# Replacements in a nanobody against a helix-turn-helix protein

The nanobody in this study covered a largely helical surface of a helix-turn-helix domain protein from Pseudomonadota, where small nonpolar side chains lie among arginines and acidic residues. No binding was measured, and every structure and effect described here came from a structure prediction model.

Target sequence: MPISSPRHAHDPVLTALGDAIRRSRRARGISQEDLAHVSAVDRSYMSSIERGVQNPGLVSIVRIARAMDMTVTELMAEAEL

Starting nanobody: EVQLLESGGGEVQPGGSLRLSCAASGFTFSEYGMHWYRQAPGKQREWVSTINSDGETFYASSVKGRFTISRDNAKNTLYLQMSSLRAEDTAVYYCAKIESRLGRKTVNIYWGQGTLVTVKP

Numbering runs sequentially along each chain, with no antibody scheme applied. In the starting model, G33 and H35 of CDR1 hydrogen-bonded to D69 in a target loop. In CDR2, E56 paired with target R66, and F58 lay against target V38, R66 and A67. Framework residues Y37, W47 and S61 engaged target R28, I30 and D34, while CDR3 reached target A27, T73, E74 and E80.

Each variant was made from, and compared with, the baseline: the best design up to that point.

## 1. L102W

The CDR3 replacement L102W was computed to be neutral and was not kept. Leucine had rested against target T73 and E74, and tryptophan did the same, its larger ring finding no new partner.

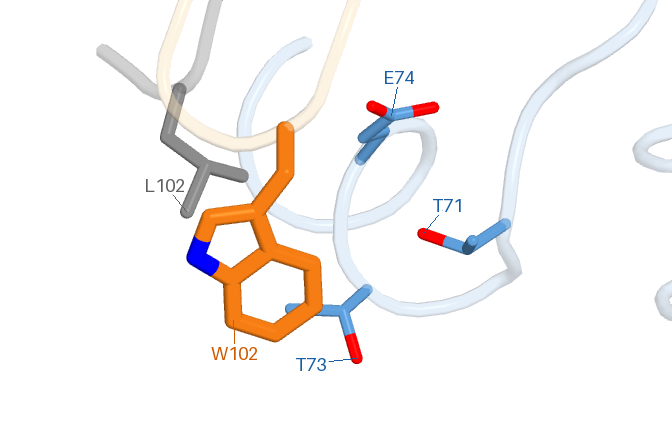
L102W near target T71, T73 and E74, with the old binder laid onto the new pose, the old side chain in gray, the new one in orange and target residues in blue. Dashes in these pictures mark polar contacts in a single prediction; the text counts only contacts that most of the models share.

## 2. Y59F

Y59F in CDR2 was level with the baseline by the score. Both rings only grazed target V38, which suggests that the tyrosine hydroxyl contributed little to the interface. Tyrosine stayed.

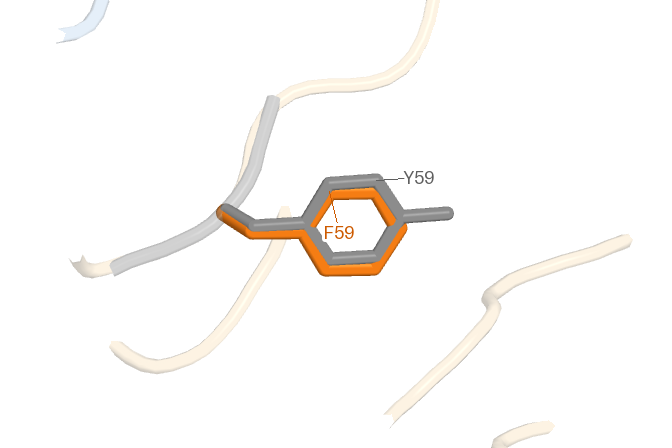
Y59F, with no target residue near enough to be drawn.

## 3. G33S/K105S

For G33S/K105S, in CDR1 and CDR3, the predicted effect was strongly negative. The backbone of G33 had hydrogen-bonded to target D69, and K105 had formed a salt bridge with target E80. The variant could not be placed reliably on the target, so its contacts were unknown. Serine may have crowded position 33 or removed a useful charge at 105; this pair alone could not separate the two.

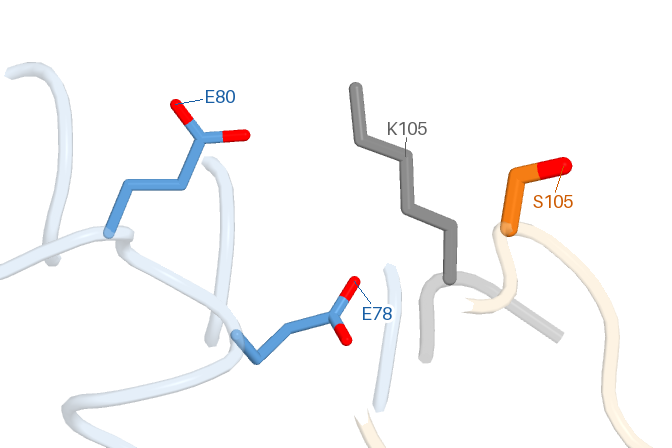
K105S with target E78 and E80.

## 4. H35N/S100Y

H35N/S100Y was far inferior by the score. In CDR1, H35 had both hydrogen-bonded to target D69 and leaned against it, while S100 of CDR3 had lightly brushed target R28, M70 and E74. No dependable model of the new complex emerged. Asparagine might have fallen short of the aspartate, or tyrosine might have been too bulky for its site.

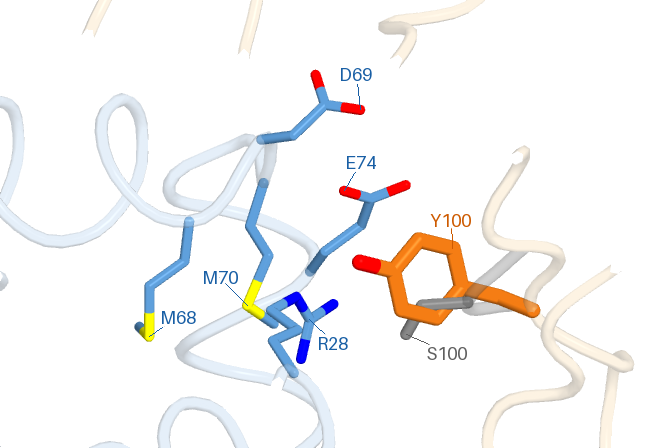
S100Y, with the variant laid onto the earlier design's pose, near target R28, D69, M70 and E74.

## 5. N52Y/F58W

The CDR2 pair N52Y/F58W was computed to be highly unfavorable. N52 had made marginal contact with target R66 and D69, and F58 had covered target V38, R66 and A67. The variant's position on the target was uncertain. Both replacements added bulk around the same target arginine, so crowding was plausible, though neither could be blamed alone.

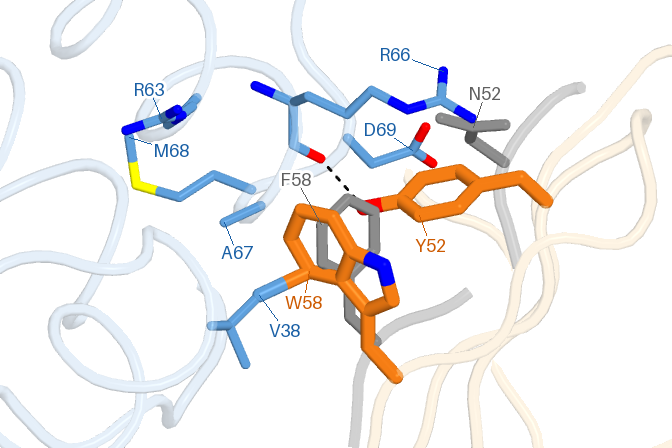
N52Y/F58W with target V38, R66, A67 and D69.

## 6. T50R

T50R, in CDR2, had a large negative predicted effect. Threonine had only just reached target D69. An arginine beside an aspartate might be expected to form a salt bridge, but the model gave no trustworthy arrangement of the complex. Opposite charges help only when the side chain fits, and there may have been too little room here.

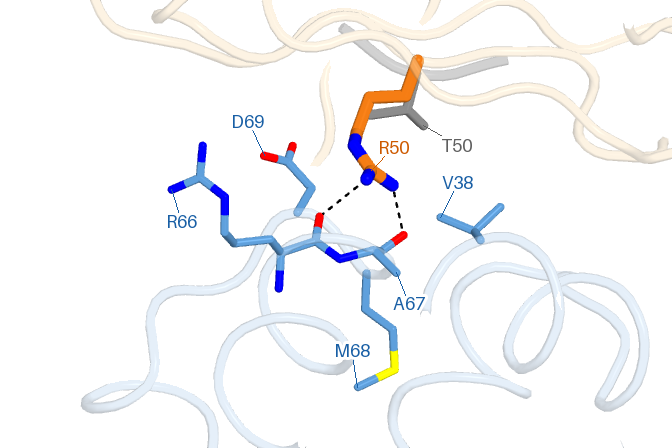
T50R with target V38, R66, A67, M68 and D69.

## 7. I98T/I109N

With I98T/I109N in CDR3, the predicted effect was negligible, and the baseline stood. Threonine skimmed target R28 as I98 had, while N109 gave up a faint contact with target A27. Binder L102 also lost its packing against target E74. Neither isoleucine had been closely engaged with the target, which probably explains why polar residues were tolerated.

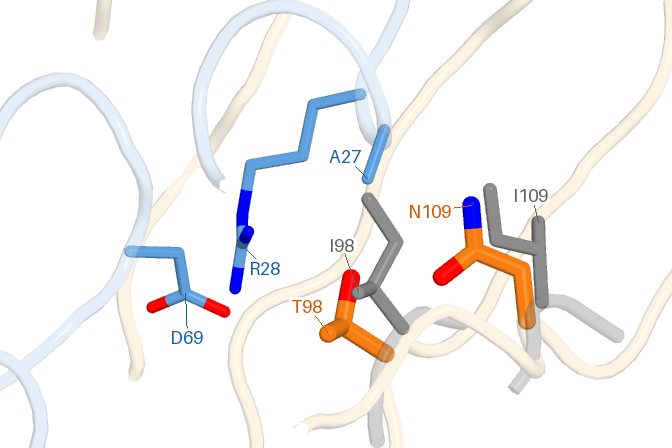
I98T/I109N with target A27, R28 and D69.

## 8. S100W

S100W in CDR3 was inferior by the score. Where serine had hardly met the target, tryptophan packed against its M70, E74, A77 and E78. Binder N52 gained a hydrogen bond to the backbone of target R66, while binder L102 came away from target E74. The contacts did not readily explain the decline, although covering acidic groups with a largely nonpolar ring may have carried a cost.

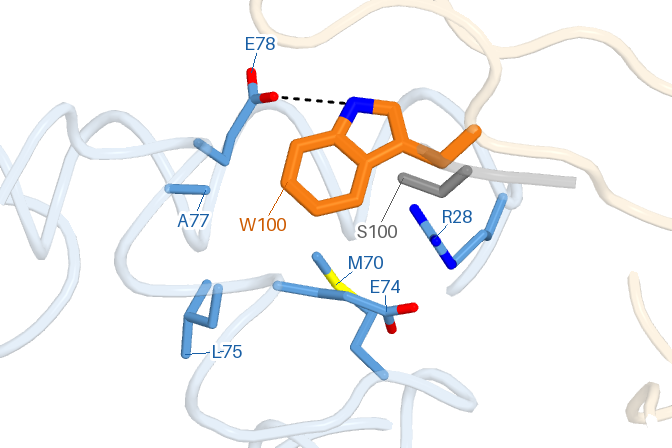
S100W among target R28, M70, E74, A77 and E78.

## 9. F58V

The predicted effect of F58V in CDR2 was sharply negative. Phenylalanine had spanned target V38, R66 and A67, and with valine the binding geometry became unreliable. Valine is also hydrophobic, but its short, branched side chain probably could not cover the same patch.

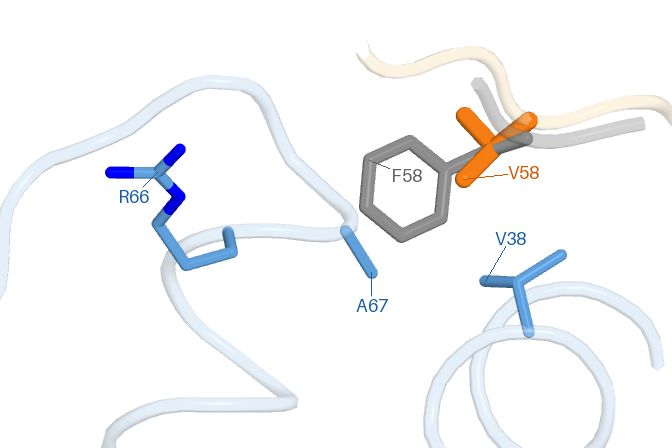
F58V with target V38, R66 and A67.

## 10. G33R

G33R in CDR1 was computed to be very unfavorable. Glycine had bonded to target D69 through its backbone; the arginine variant yielded no credible placement, despite offering a complementary charge. Such a close backbone approach may leave little space for a side chain.

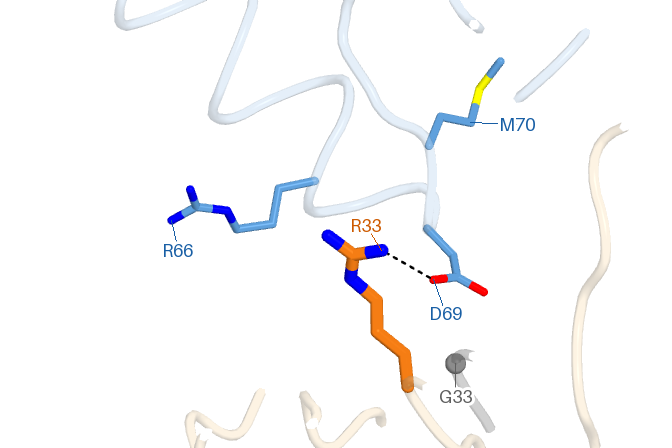
G33R with target R66, D69 and M70.

## 11. N52Q/L102R

N52Q/L102R was about equal to the baseline by the score and was set aside. In CDR2, the longer glutamine turned a marginal contact into packing and hydrogen bonding with target R66, including its backbone. In CDR3, arginine gave up leucine's packing on target T73 and E74 and merely brushed T73 and A77. A gain and a loss may have cancelled, or both may have mattered little.

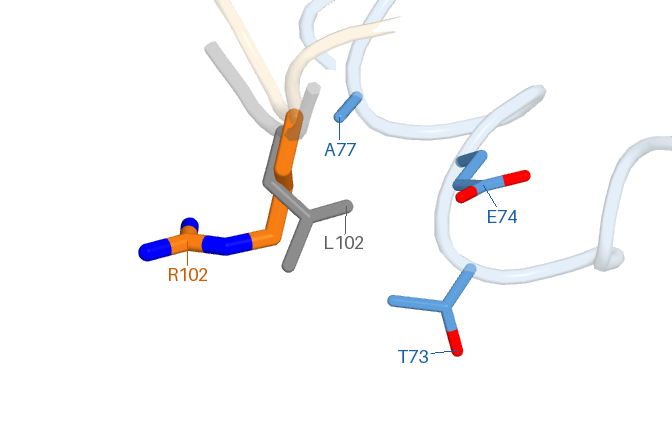
L102R with target T73, E74 and A77.

## 12. G33E

By the score, G33E in CDR1 was greatly inferior. The complex was too uncertain to show whether the backbone hydrogen bond to target D69 survived. Repulsion between two acids was possible, but arginine had fared badly too, so added bulk or the loss of glycine's backbone freedom was the more consistent explanation.

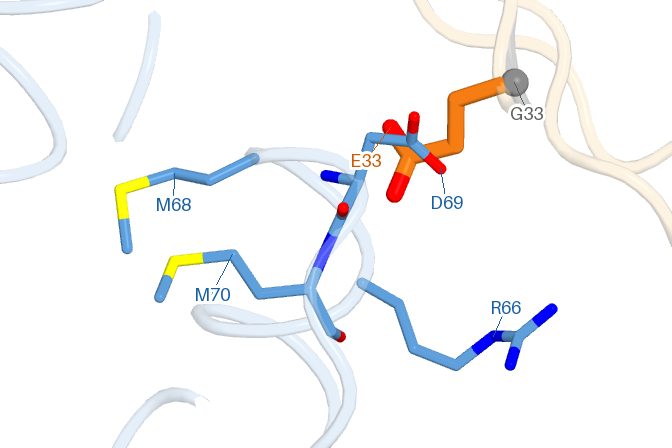
G33E, with the variant laid onto the earlier design's pose, near target R66, M68, D69 and M70.

## 13. F58E

F58E in CDR2 was computed to be strongly unfavorable. The ring that had lain over target V38, R66 and A67 was gone, and the model could not settle on a placement. Glutamate could in principle pair with the arginine, but together with F58V, this result suggested that the site needed a broad nonpolar face.

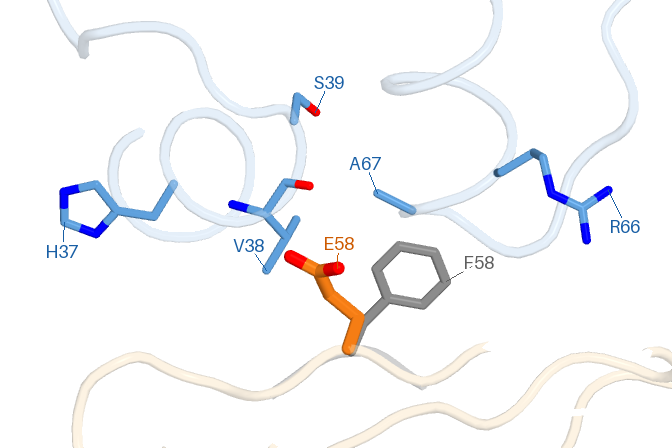
F58E, with the variant laid onto the earlier design's pose, near target H37, V38, R66 and A67.

## 14. G33H

G33H had a negative predicted effect, though a smaller one than the other variants at this CDR1 position. Again, no reliable complex showed what became of the backbone bond to target D69. Basic, acidic and aromatic side chains had each lost to glycine, pointing to a need for its small size or flexibility.

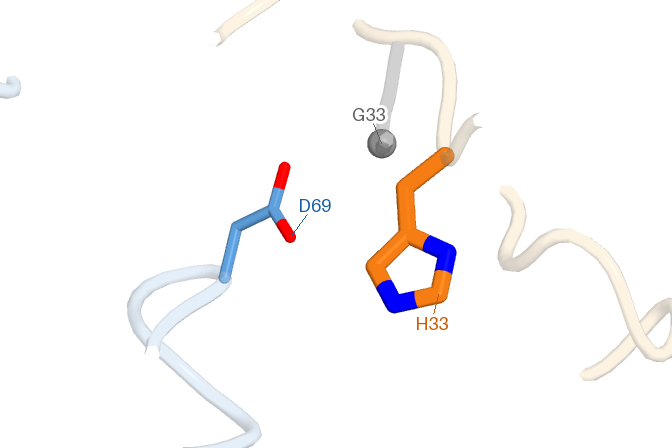
G33H with target D69.

## 15. S100N

S100N in CDR3 was superior by the score and became the baseline. Serine had sat at the limit of contact with target R28, M70 and E74, whereas asparagine hydrogen-bonded to both R28 and E74. Binder L102 lost its packing against target T73. An amide can accept a hydrogen bond from arginine and donate one to glutamate, which probably suited this polar site better than the large rings tried earlier.

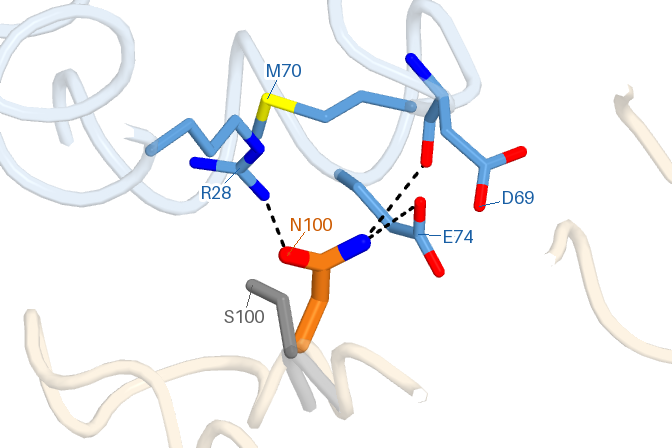
S100N with target R28, D69, M70 and E74.

## 16. N52L

Added to S100N, the CDR2 replacement N52L was computed to be highly favorable and was carried forward. Leucine packed against target R66 and D69, which asparagine had scarcely reached, and binder L102 regained target T73. Charged residues have nonpolar carbons along their side chains, and leucine likely fitted against these. Glutamine and tyrosine had been tried here only alongside other replacements, so neither offered a clean comparison.

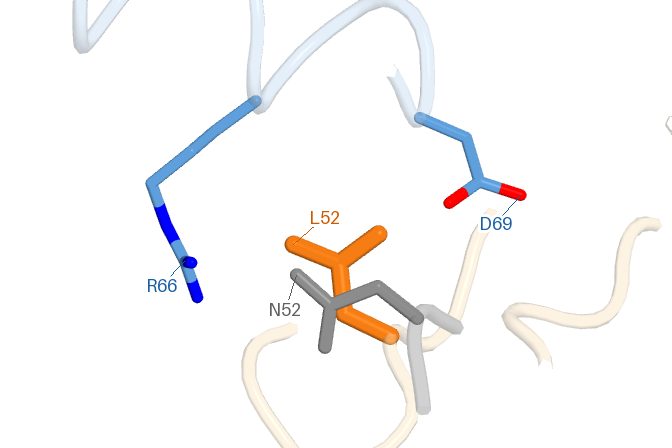
N52L with target R66 and D69.

## 17. E56D

E56D in CDR2 made no appreciable predicted difference, so glutamate remained. The shorter aspartate preserved the salt bridge with target R66, suggesting that this flexible partner could accommodate either length of acid.

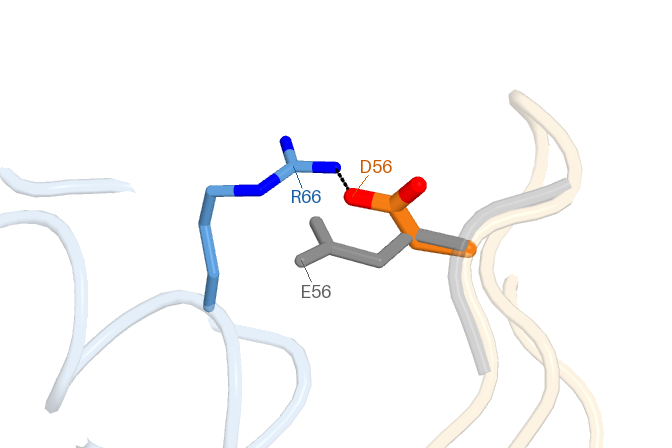
E56D with target R66.

## 18. K105G

The predicted effect of K105G in CDR3 was neutral, and the baseline kept its lysine. K105 had packed and formed a salt bridge with target E80 and hydrogen-bonded to the backbone of target E78, but it also lay near the like charge of target R23. Glycine retained only a glancing contact with E78. Relief of repulsion may have offset the lost attractions. In hindsight, G33S was the likelier culprit in variant 3, although both the baseline and the replacement at 105 differed.

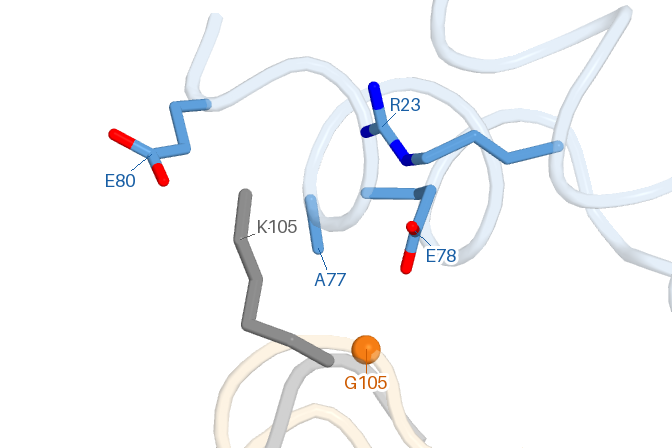
K105G with target R23, A77, E78 and E80.

## 19. T106G/V107P

T106G/V107P in CDR3 had a positive predicted effect, and both replacements were kept. T106 had lacked a stable target contact, but G106 hydrogen-bonded through its backbone to target E78. Proline maintained valine's packing against target A27 and extended it to R28.

Neighboring contacts shifted too. Binder R104 took over from K105 in packing against target E80 and lying near the like-charged target R23, which it also packed against, while binder L102 lost target T73. A flexible glycine beside a rigid proline may have reshaped the loop, but neither replacement was tested alone.

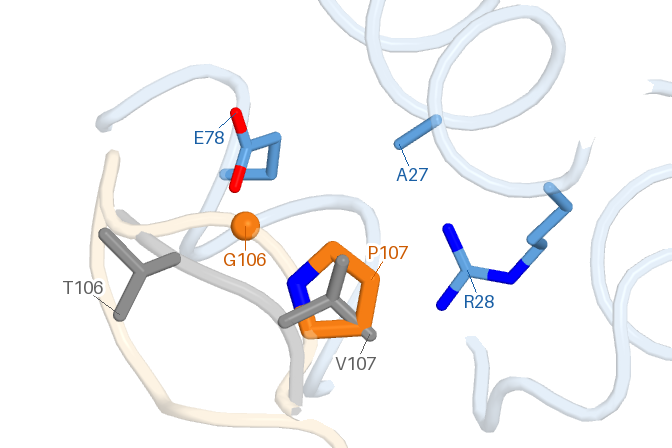
T106G/V107P with target A27, R28 and E78.

## The final design

The best design carried N52L/S100N/T106G/V107P. It was far superior to the start by the score, and its interface was predicted with confidence.

Final sequence: EVQLLESGGGEVQPGGSLRLSCAASGFTFSEYGMHWYRQAPGKQREWVSTILSDGETFYASSVKGRFTISRDNAKNTLYLQMSSLRAEDTAVYYCAKIENRLGRKGPNIYWGQGTLVTVKP

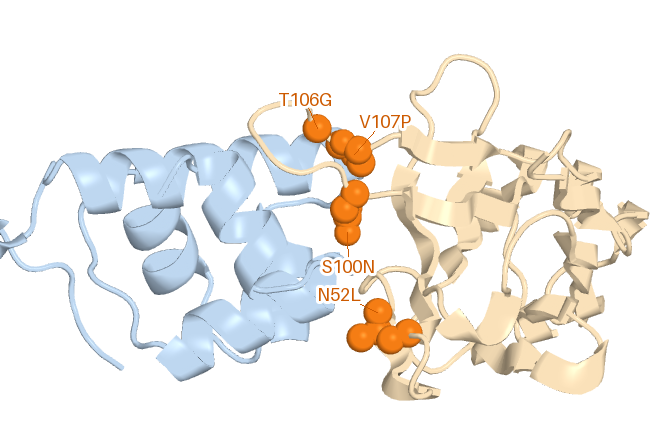
The whole final complex, with the target in pale blue, the binder in pale orange and the side chains that differ from the start as orange spheres.

## What this target wants from a binder

The predictions favored a close fit around target R66 and D69: leucine at binder position 52, phenylalanine at 58, and either acid at 56. In the final model, binder D54 also paired with target R66, and binder H35 still bonded to target D69. Framework residues Y37, W47, S61 and K64 extended the interface, but none was varied.

In CDR3, the predictions favored a compact amide at 100, bridging target R28 and E74, and the glycine-proline pair at 106 and 107, meeting target E78, A27 and R28. Binder positions 59, 98, 102, 105 and 109 each accepted some replacement with little predicted effect.

The changes to avoid, by these predictions, were a side chain at 33, arginine at 50, valine or glutamate at 58, and tryptophan at 100. Extra contacts or an opposite charge nearby did not guarantee a better design; the side chain apparently also had to suit the space available.